Substitutions in a Minibinder Against Arylmalonate Decarboxylase

The target is arylmalonate decarboxylase, a bacterial enzyme, and the binder is a minibinder of 68 residues.

Target sequence: MNGKGIFNEDMYGSRAKIGLVYIASSWVMEPEFYEMSPNGVITCTSRVALPDDVSADSVAEVGRRAVDAAAVLAEAPLDVITLGCTSGSFIKGAGYDRQLIENMKKASGGIPCSTTSSAFIRALEAIGAKKIAVLTPYVEEVNDKAKSFLNDMGYEVTNFIGMGLIKDHDIDNVPLEKVYELAKKANTDDADALFIACTGLKTIPIIEALEKELEKPVITAIQATFWDCLRIAGVEDKIKGYGVLFDY
Starting binder sequence: NKAVENRNQFRLNPAKDLFEIRIFRLKKKIGAENFTEEDFKALEKLYKADLAEVQRKYEADKAEAAAQ

Co-folded model of the target and the binder:
Amino acid sequence: MNGKGIFNEDMYGSRAKIGLVYIASSWVMEPEFYEMSPNGVITCTSRVALPDDVSADSVAEVGRRAVDAAAVLAEAPLDVITLGCTSGSFIKGAGYDRQLIENMKKASGGIPCSTTSSAFIRALEAIGAKKIAVLTPYVEEVNDKAKSFLNDMGYEVTNFIGMGLIKDHDIDNVPLEKVYELAKKANTDDADALFIACTGLKTIPIIEALEKELEKPVITAIQATFWDCLRIAGVEDKIKGYGVLFDY
Amino acid sequence: NKAVENRNQFRLNPAKDLFEIRIFRLKKKIGAENFTEEDFKALEKLYKADLAEVQRKYEADKAEAAAQ
């Protein structure tokens, strides 16, 4: 594939094509995926509108739209399709992601699927974390459900900081400096890792610096989703600059 | 323990997924019409090894929970 000069086709996904179902009102995940992509890996995005509220009904609607988006993405020969959203699993519980993944896979004609929620749990498992410090952009109602979800999966939450934000535009506009400062405040000495939630929160430029300062792995929602997509697609690259997760 | 059981189920799901992923990737590589029963059995052997590992982790988690 390489070594063809002007006929090299790595920019067209010679190694892998990722399908991303993303929230239409957010713009952070796509450029972060682009930045982390090794040569030959590309992402195709289908964007879905999100209902205004975070309820069982609105989460079910996002799930239906994600299934429809997976069918559309499957028009291309993709290697994996992922839903870039965490809040559904927090609201509906641990089993919800599994059903959604199966429905997306069926709608896509058998393309492997994942979600950000399944991805970050796999990331935490891969690094052997048990005690985690958590930073989210969310309000307390969502954070309480996120904490319950993590506890139900066997993780001890050592500390939890939420930013109290509701609107995607407010979350997407949080400056990196604030994410960095709050991540340090969320950390506790006894945490095995720090988890930074949400696929609308800017994170990947600061992961390595946070890991160096905190002396522990940092897992972000976008980072974990991309890592999971790479591994599902059979791309085993240990990409540098975005945290120790990519060594797994 | 609910967390132990949830974690076991969460590990079983990726093992099954990996089996199906390997089938998908091989069919994409060689063409679905060229995928054989021998290919399936080889991938199934890997799946059984993955399940054995999930079982070992489950037993370890149960032992850890009982020690607490």

Every structure and every outcome below is a computed prediction; none of it comes from a binding experiment.

1. The first design carries Ala3→Arg, near the start of the binder's first helix. The predicted binding call for Ala3→Arg against the target is no change, and the starting sequence stays the working design. Ala3 makes only light contact with the target's Asn151, Asp152, Met153 and Gly154. Arg3 rests more firmly against Gly154, but finds no partner for its positive charge, which may be why the extra reach earns nothing.

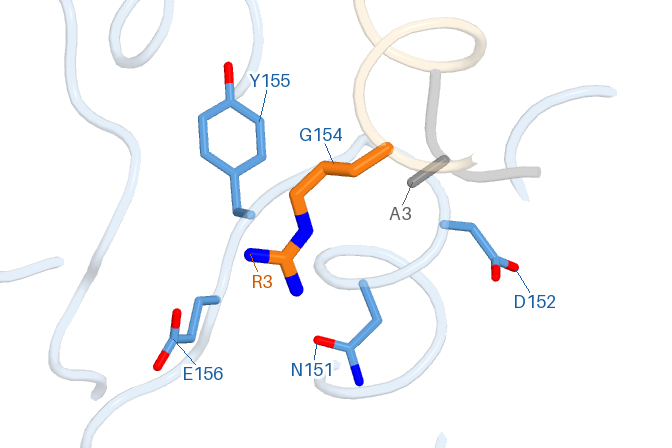
Ala3→Arg, with the old side chain in gray, the new one in orange and target residues including Asn151, Asp152 and Gly154 in blue. These views use one predicted model apiece and draw its polar contacts as dashes; the text goes by what most predictions agree on, which may be fewer bonds.

2. The next design carries Arg25→Phe, further along the same helix. In the Arg25→Phe variant, the predicted interaction with the target is greatly weakened, so the substitution is dropped. In the working design, Arg25 lies against the target's Gly234, in a loop. The model cannot place Phe25 reliably, so its new contacts cannot be read. One modest contact with a glycine does not explain so large a loss.

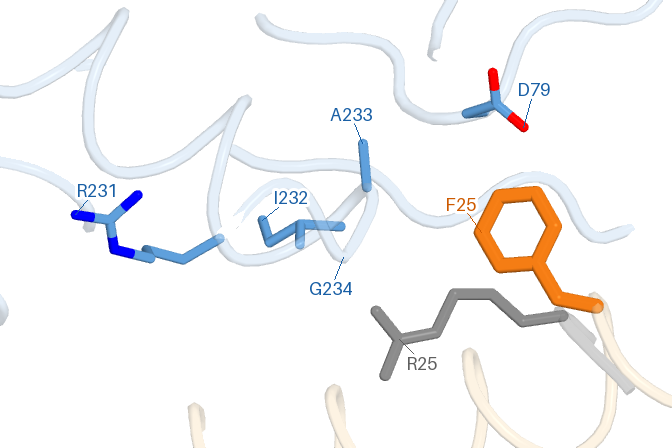
Arg25→Phe, laid onto the earlier design's pose, near the target's Asp79, Ile232, Ala233 and Gly234.

3. This design pairs Arg7→Thr in the first helix with Lys57→Asp in the second. Arg7→Thr + Lys57→Asp is a predicted loss for binding, and the working design is unchanged. Both original side chains form salt bridges with the target's Glu125, and Arg7 also packs on Tyr155, despite having the like-charged Lys130 nearby. Thr7 only grazes Met153 and Gly154, while Asp57 keeps no steady contact. The likely reason is the loss of two positive charges facing one glutamate, though the pair cannot show which matters more.

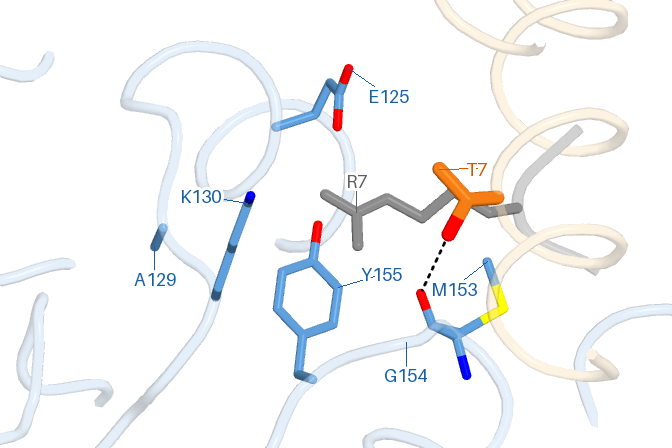
Arg7→Thr, near the target's Glu125, Lys130, Met153 and Tyr155.

4. Here Lys16→Ala and Ile21→Val are made together, both in the first helix. Carrying Lys16→Ala + Ile21→Val, the predicted complex with the target appears as stable as the running best, and neither substitution is kept. Lys16 sits near the target's Arg98, a pairing of like charges; Ala16 removes that charge and touches Arg98 only lightly. Val21 keeps Ile21's packing on Pro112 and Ile232. Valine is slightly smaller but just as greasy, which probably explains why this pocket accepts it.

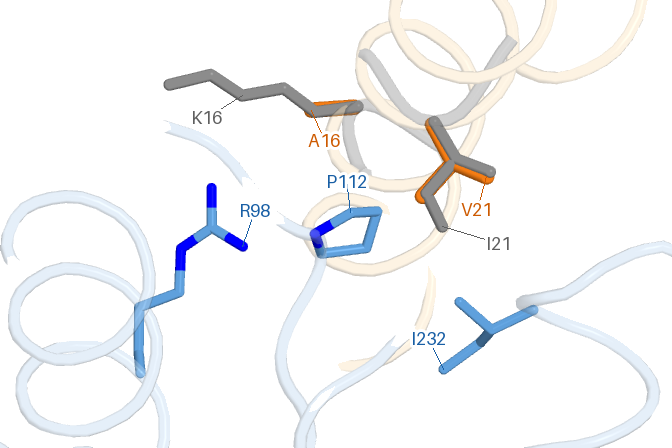
Lys16→Ala and Ile21→Val, near the target's Arg98, Pro112 and Ile232.

5. This design returns to position 7 with a single substitution, Arg7→Met. Under the Arg7→Met variant, interaction with the target is predicted to be disfavoured, and arginine stays. Met7 still packs on the target's Tyr155, but the salt bridge with Glu125 is gone. Since the packing survives and the charge does not, the lost charge pairing is the likely reason.

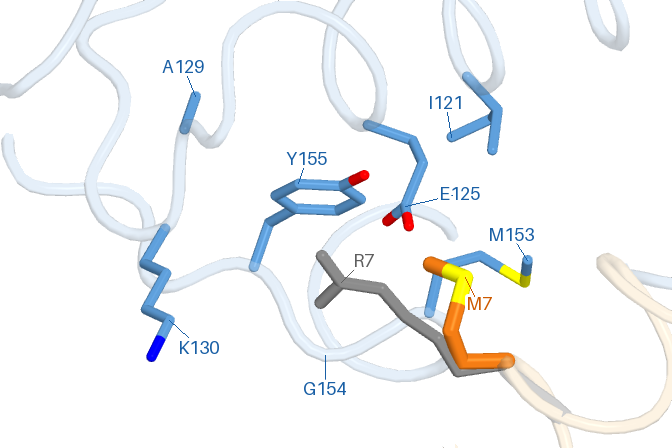
Arg7→Met, near the target's Glu125, Lys130, Met153 and Tyr155.

6. Two substitutions in the first helix come together here: Arg7→Lys and Ile21→Phe. It seems from the predictions that the Arg7→Lys + Ile21→Phe variant binds the target much less strongly than the running best, so the working design stands. Neither new side chain is placed reliably. Lys7 keeps the positive charge that faced Glu125, whereas Phe21 puts a bulky ring where Ile21 packs on Pro112 and Ile232. Crowding by that ring is a possible cause, but the pair does not separate the two effects.

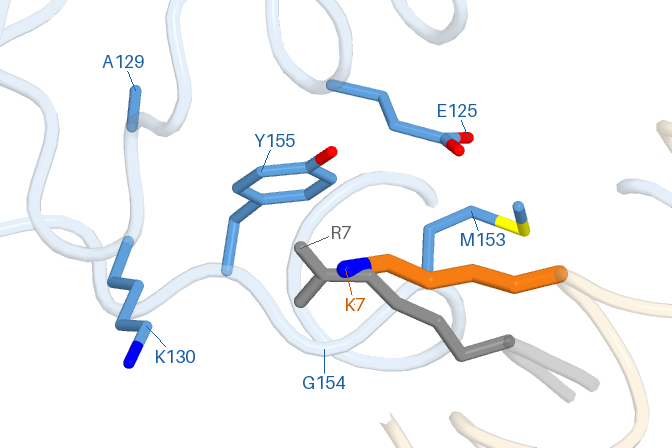
Arg7→Lys, near the target's Glu125, Lys130, Met153 and Tyr155.

7. Attention moves to the second helix, with Leu43→Phe. The predicted binding call for Leu43→Phe against the target is a gain, and the variant becomes the working design. Neither Leu43 nor Phe43 has a steady contact with the target, so any benefit must be indirect. The one change recorded at the interface is that the binder's Glu20 no longer sits close to the like-charged Glu102 of the target. That is a small relief, and the contacts do not otherwise explain the result.

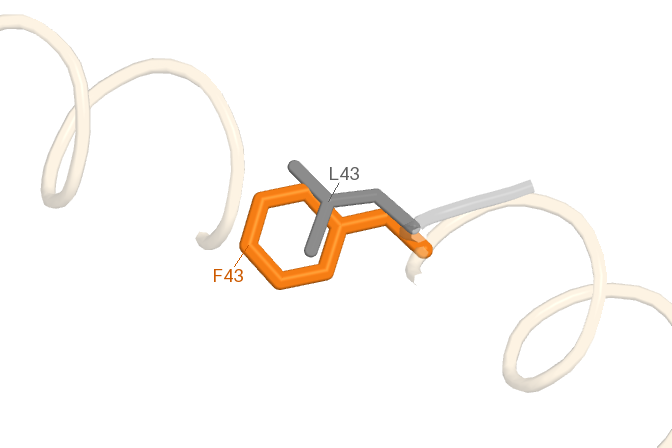
Leu43→Phe, with no target residue close enough to be drawn.

8. The next design, built on Phe43, carries Ile21→Leu. In the Ile21→Leu variant, the predicted interaction with the target is severely weakened, and isoleucine is retained. Ile21 packs on the target's Pro112 and Ile232, while Leu21 has no dependable placement. The two side chains contain the same atoms and are similarly greasy, so size and polarity cannot be the reason. What differs is shape: isoleucine branches right beside the backbone and leucine one carbon further out, which may matter in this spot.

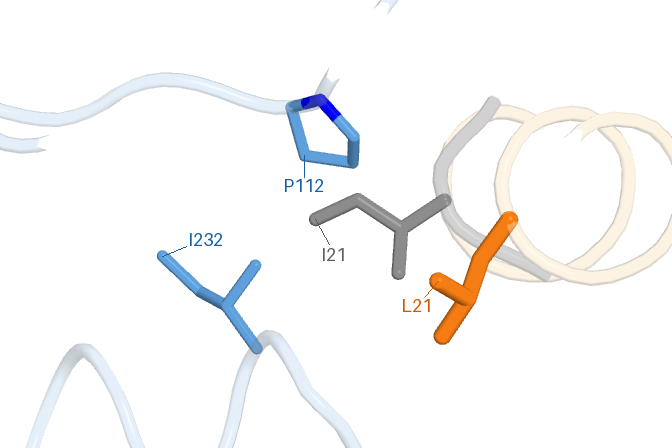
Ile21→Leu, near the target's Pro112 and Ile232.

9. Near the far end of the first helix, this design carries Lys28→Glu. Lys28→Glu is a large predicted loss for binding, so lysine remains. Lys28 makes a salt bridge with the target's Asp79, hydrogen-bonds to the backbone of Pro77 and packs on that proline. The model gives no reliable position for Glu28. Reversing the charge opposite an aspartate should replace attraction with repulsion, a likely reason for the drop.

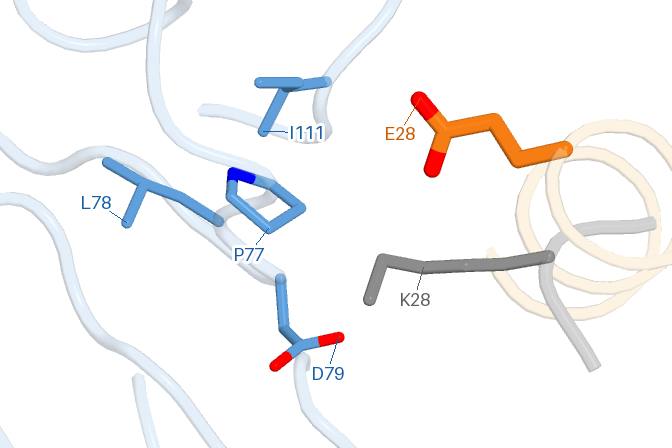
Lys28→Glu, laid onto the earlier design's pose, near the target's Pro77, Leu78 and Asp79.

10. This design joins Glu20→Val in the first helix with Lys57→Tyr in the second. Carrying Glu20→Val + Lys57→Tyr, the predicted complex with the target appears far less stable than the running best, and both substitutions are set aside. Glu20 pairs with the target's Lys105, and Lys57 with its Glu125. Neither valine nor tyrosine can replace those charges, and neither is placed with confidence. Losing two salt bridges at once is a reasonable explanation, without showing how the cost divides.

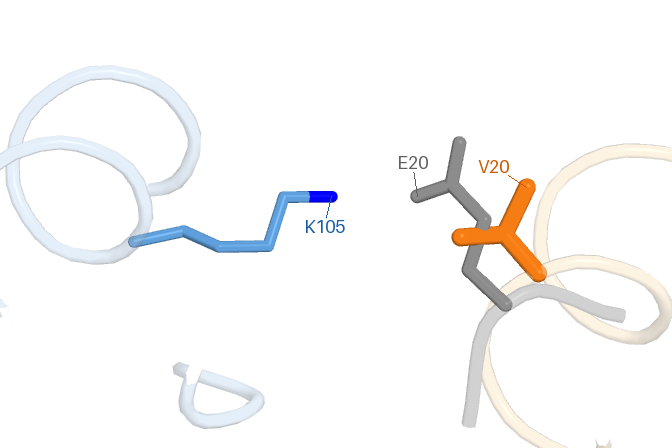
Glu20→Val, laid onto the earlier design's pose, near the target's Lys105.

11. The first helix now takes Ala3→Pro together with Asn13→Asp. Under the Ala3→Pro + Asn13→Asp variant, interaction with the target is predicted to be strongly disfavoured, and the working design is unchanged. The whole pose shifts. Pro3 packs on the target's Gly154, but Asp13 only brushes Arg98, where Asn13 had packed. Asn6 loses its hydrogen bond to the backbone of Asp152, and Phe10 leaves Ile121 and Arg122 for Ala94. New contacts from Phe24 to Asp79 and from Arg25 to the backbone of Arg231 do not compensate. The contacts cannot say which substitution moves the binder.

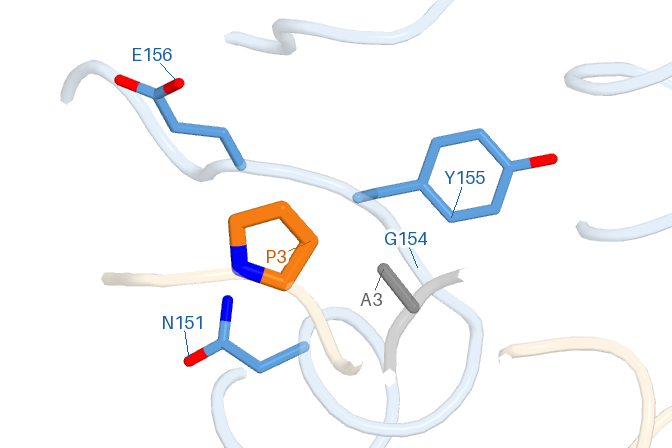
Ala3→Pro, with the old binder laid onto the new pose, near the target's Asn151, Gly154 and Tyr155.

12. Asn13→Asp appears again, this time with Ile21→Thr. It seems from the predictions that the Asn13→Asp + Ile21→Thr variant binds the target more strongly than the running best, and it becomes the working design. Asp13 still packs on the target's Arg98 and adds a salt bridge to it. Thr21, though more polar, keeps the packing on Pro112 and Ile232. The new pairing of opposite charges is the visible improvement, but the two substitutions arrive together and the credit cannot be assigned.

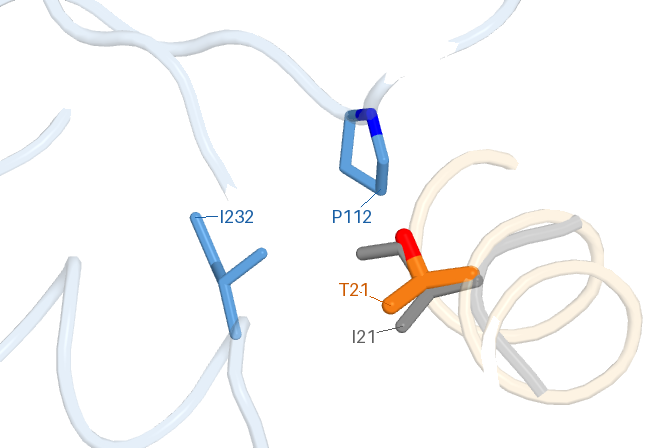
Ile21→Thr, near the target's Pro112 and Ile232.

13. Position 28 is tried again, with Lys28→His. The predicted binding call for Lys28→His against the target is a heavy loss, and lysine is kept. The contacts at stake are again the salt bridge with the target's Asp79 and the hydrogen bond and packing at Pro77. His28 cannot be placed reliably. Histidine is shorter than lysine and mostly uncharged at neutral pH, so it is probably a poor partner for Asp79.

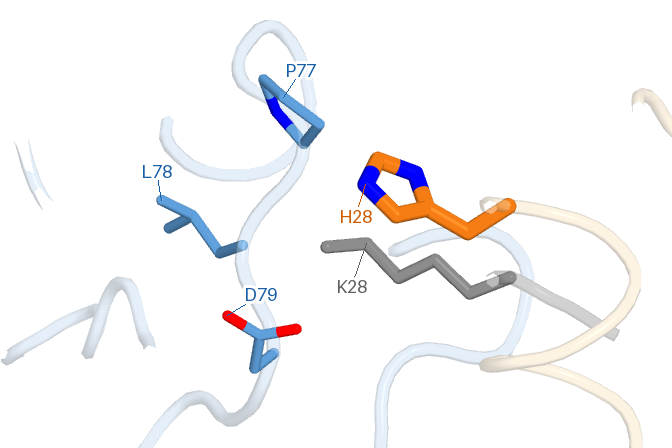
Lys28→His, near the target's Pro77, Leu78 and Asp79.

14. At the start of the first helix, this design combines Ala3→Met with Asn6→Tyr. In the Ala3→Met + Asn6→Tyr variant, the predicted interaction with the target is drastically weakened, and neither substitution is adopted. Asn6 hydrogen-bonds to the backbone of the target's Asp152, while Ala3 makes only light contacts nearby. Both replacements are larger, and neither has a trustworthy position. Added bulk may disturb this end of the interface, but the pair leaves the source of the trouble open.

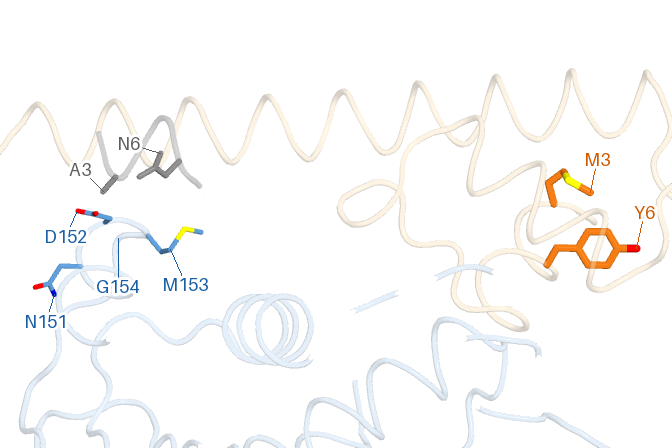
Ala3→Met and Asn6→Tyr, laid onto the earlier design's pose, near the target's Asn151, Asp152, Met153 and Gly154.

15. Position 21, now threonine, receives Thr21→Leu. Thr21→Leu is a large predicted loss for binding, so threonine stays. Leu21 still packs on the target's Pro112 but loses Ile232. Elsewhere, Asp13 gives up its packing and salt bridge with Arg98, and Pro14 leaves Arg122. Asn6 gains packing on Ala94, Asp152 and Met153, which does not make up the difference. As with the earlier leucine, a side chain without a branch beside the backbone seems to fit poorly here.

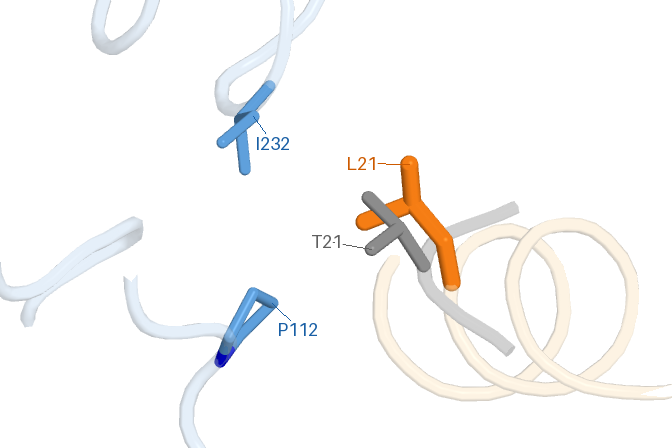
Thr21→Leu, near the target's Pro112 and Ile232.

16. This design pairs Pro14→Ser in the first helix with Glu38→Ala in the second. Carrying Pro14→Ser + Glu38→Ala, the predicted complex with the target appears far more stable than the running best, and the variant becomes the working design. Pro14 packs on the target's Arg122; Ser14 forms a hydrogen bond with it instead. Position 38 has no steady target contact before or after. A polar side chain suits an arginine, so Ser14 offers a plausible reason, but a contribution from Ala38 cannot be excluded.

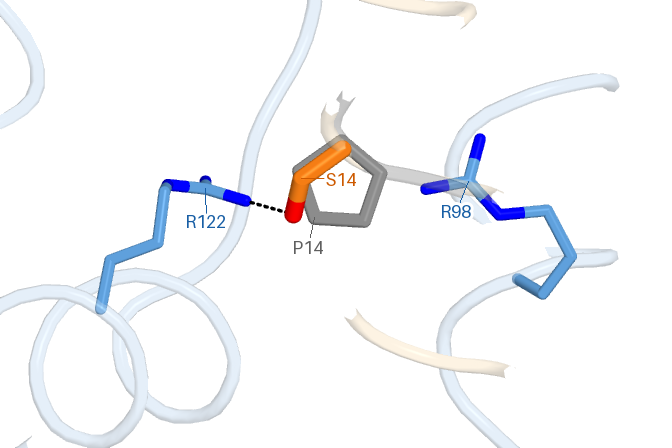
Pro14→Ser, near the target's Arg98 and Arg122.

17. Ala3→Pro is now tried by itself. Under the Ala3→Pro variant, interaction with the target is predicted to be unaffected, and alanine is kept. Pro3 makes the same light contacts as Ala3, with the target's Asn151, Asp152, Met153 and Gly154. With so little resting on this side chain, a neutral result is unsurprising.

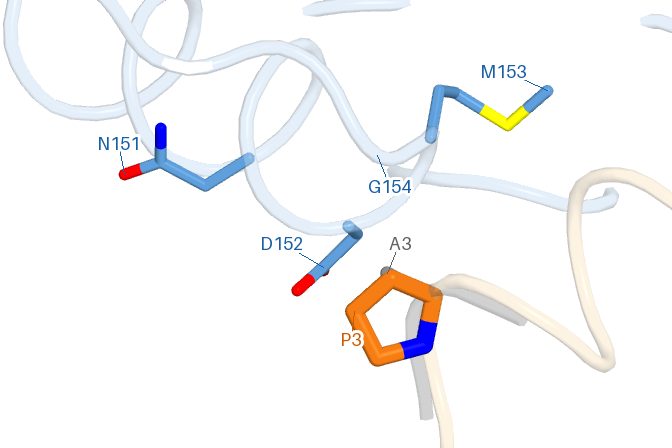
Ala3→Pro, near the target's Asn151, Asp152, Met153 and Gly154.

The best design overall is therefore the one reached with Pro14→Ser + Glu38→Ala. It also carries Leu43→Phe, Asn13→Asp and Ile21→Thr, and is predicted to bind far better than the starting sequence.

Final binder sequence: NKAVENRNQFRLDSAKDLFETRIFRLKKKIGAENFTEADFKAFEKLYKADLAEVQRKYEADKAEAAAQ

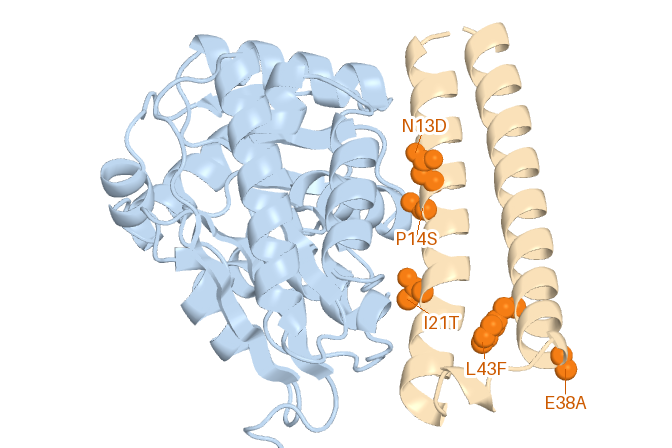
The whole final complex, with the target in pale blue, the binder in pale orange and the side chains that differ from the start as orange spheres.

What does this target want from a binder? The predictions favor a first helix that matches charge with charge. Position 7 needs arginine facing the target's Glu125: methionine alone costs binding, and threonine and lysine fare badly in pairs. Position 28 needs lysine for Asp79 and Pro77, since glutamate and histidine both fail alone. Acidic residues at 13 and 17 suit Arg98, and Glu20 suits Lys105, though the evidence at 13 and 20 comes from paired substitutions, and position 17 is never varied.

Between these charges, position 21 favors a side chain branched beside the backbone. Isoleucine, valine and threonine are all compatible with good predicted binding, while leucine fails twice and phenylalanine fails in a pair. Phe10 and Phe24 supply greasy packing throughout and are never tested. Serine at 14 looks promising against Arg122, with its share of the gain unproven. Arg25 is best left alone, at least as far as phenylalanine is concerned.

Position 3 matters little: arginine and proline are each neutral alone. In the second helix, Lys57 probably helps by pairing with Glu125, and phenylalanine at 43 helps without touching the target. The main things to avoid are removing or reversing a paired charge, and forcing leucine into position 21.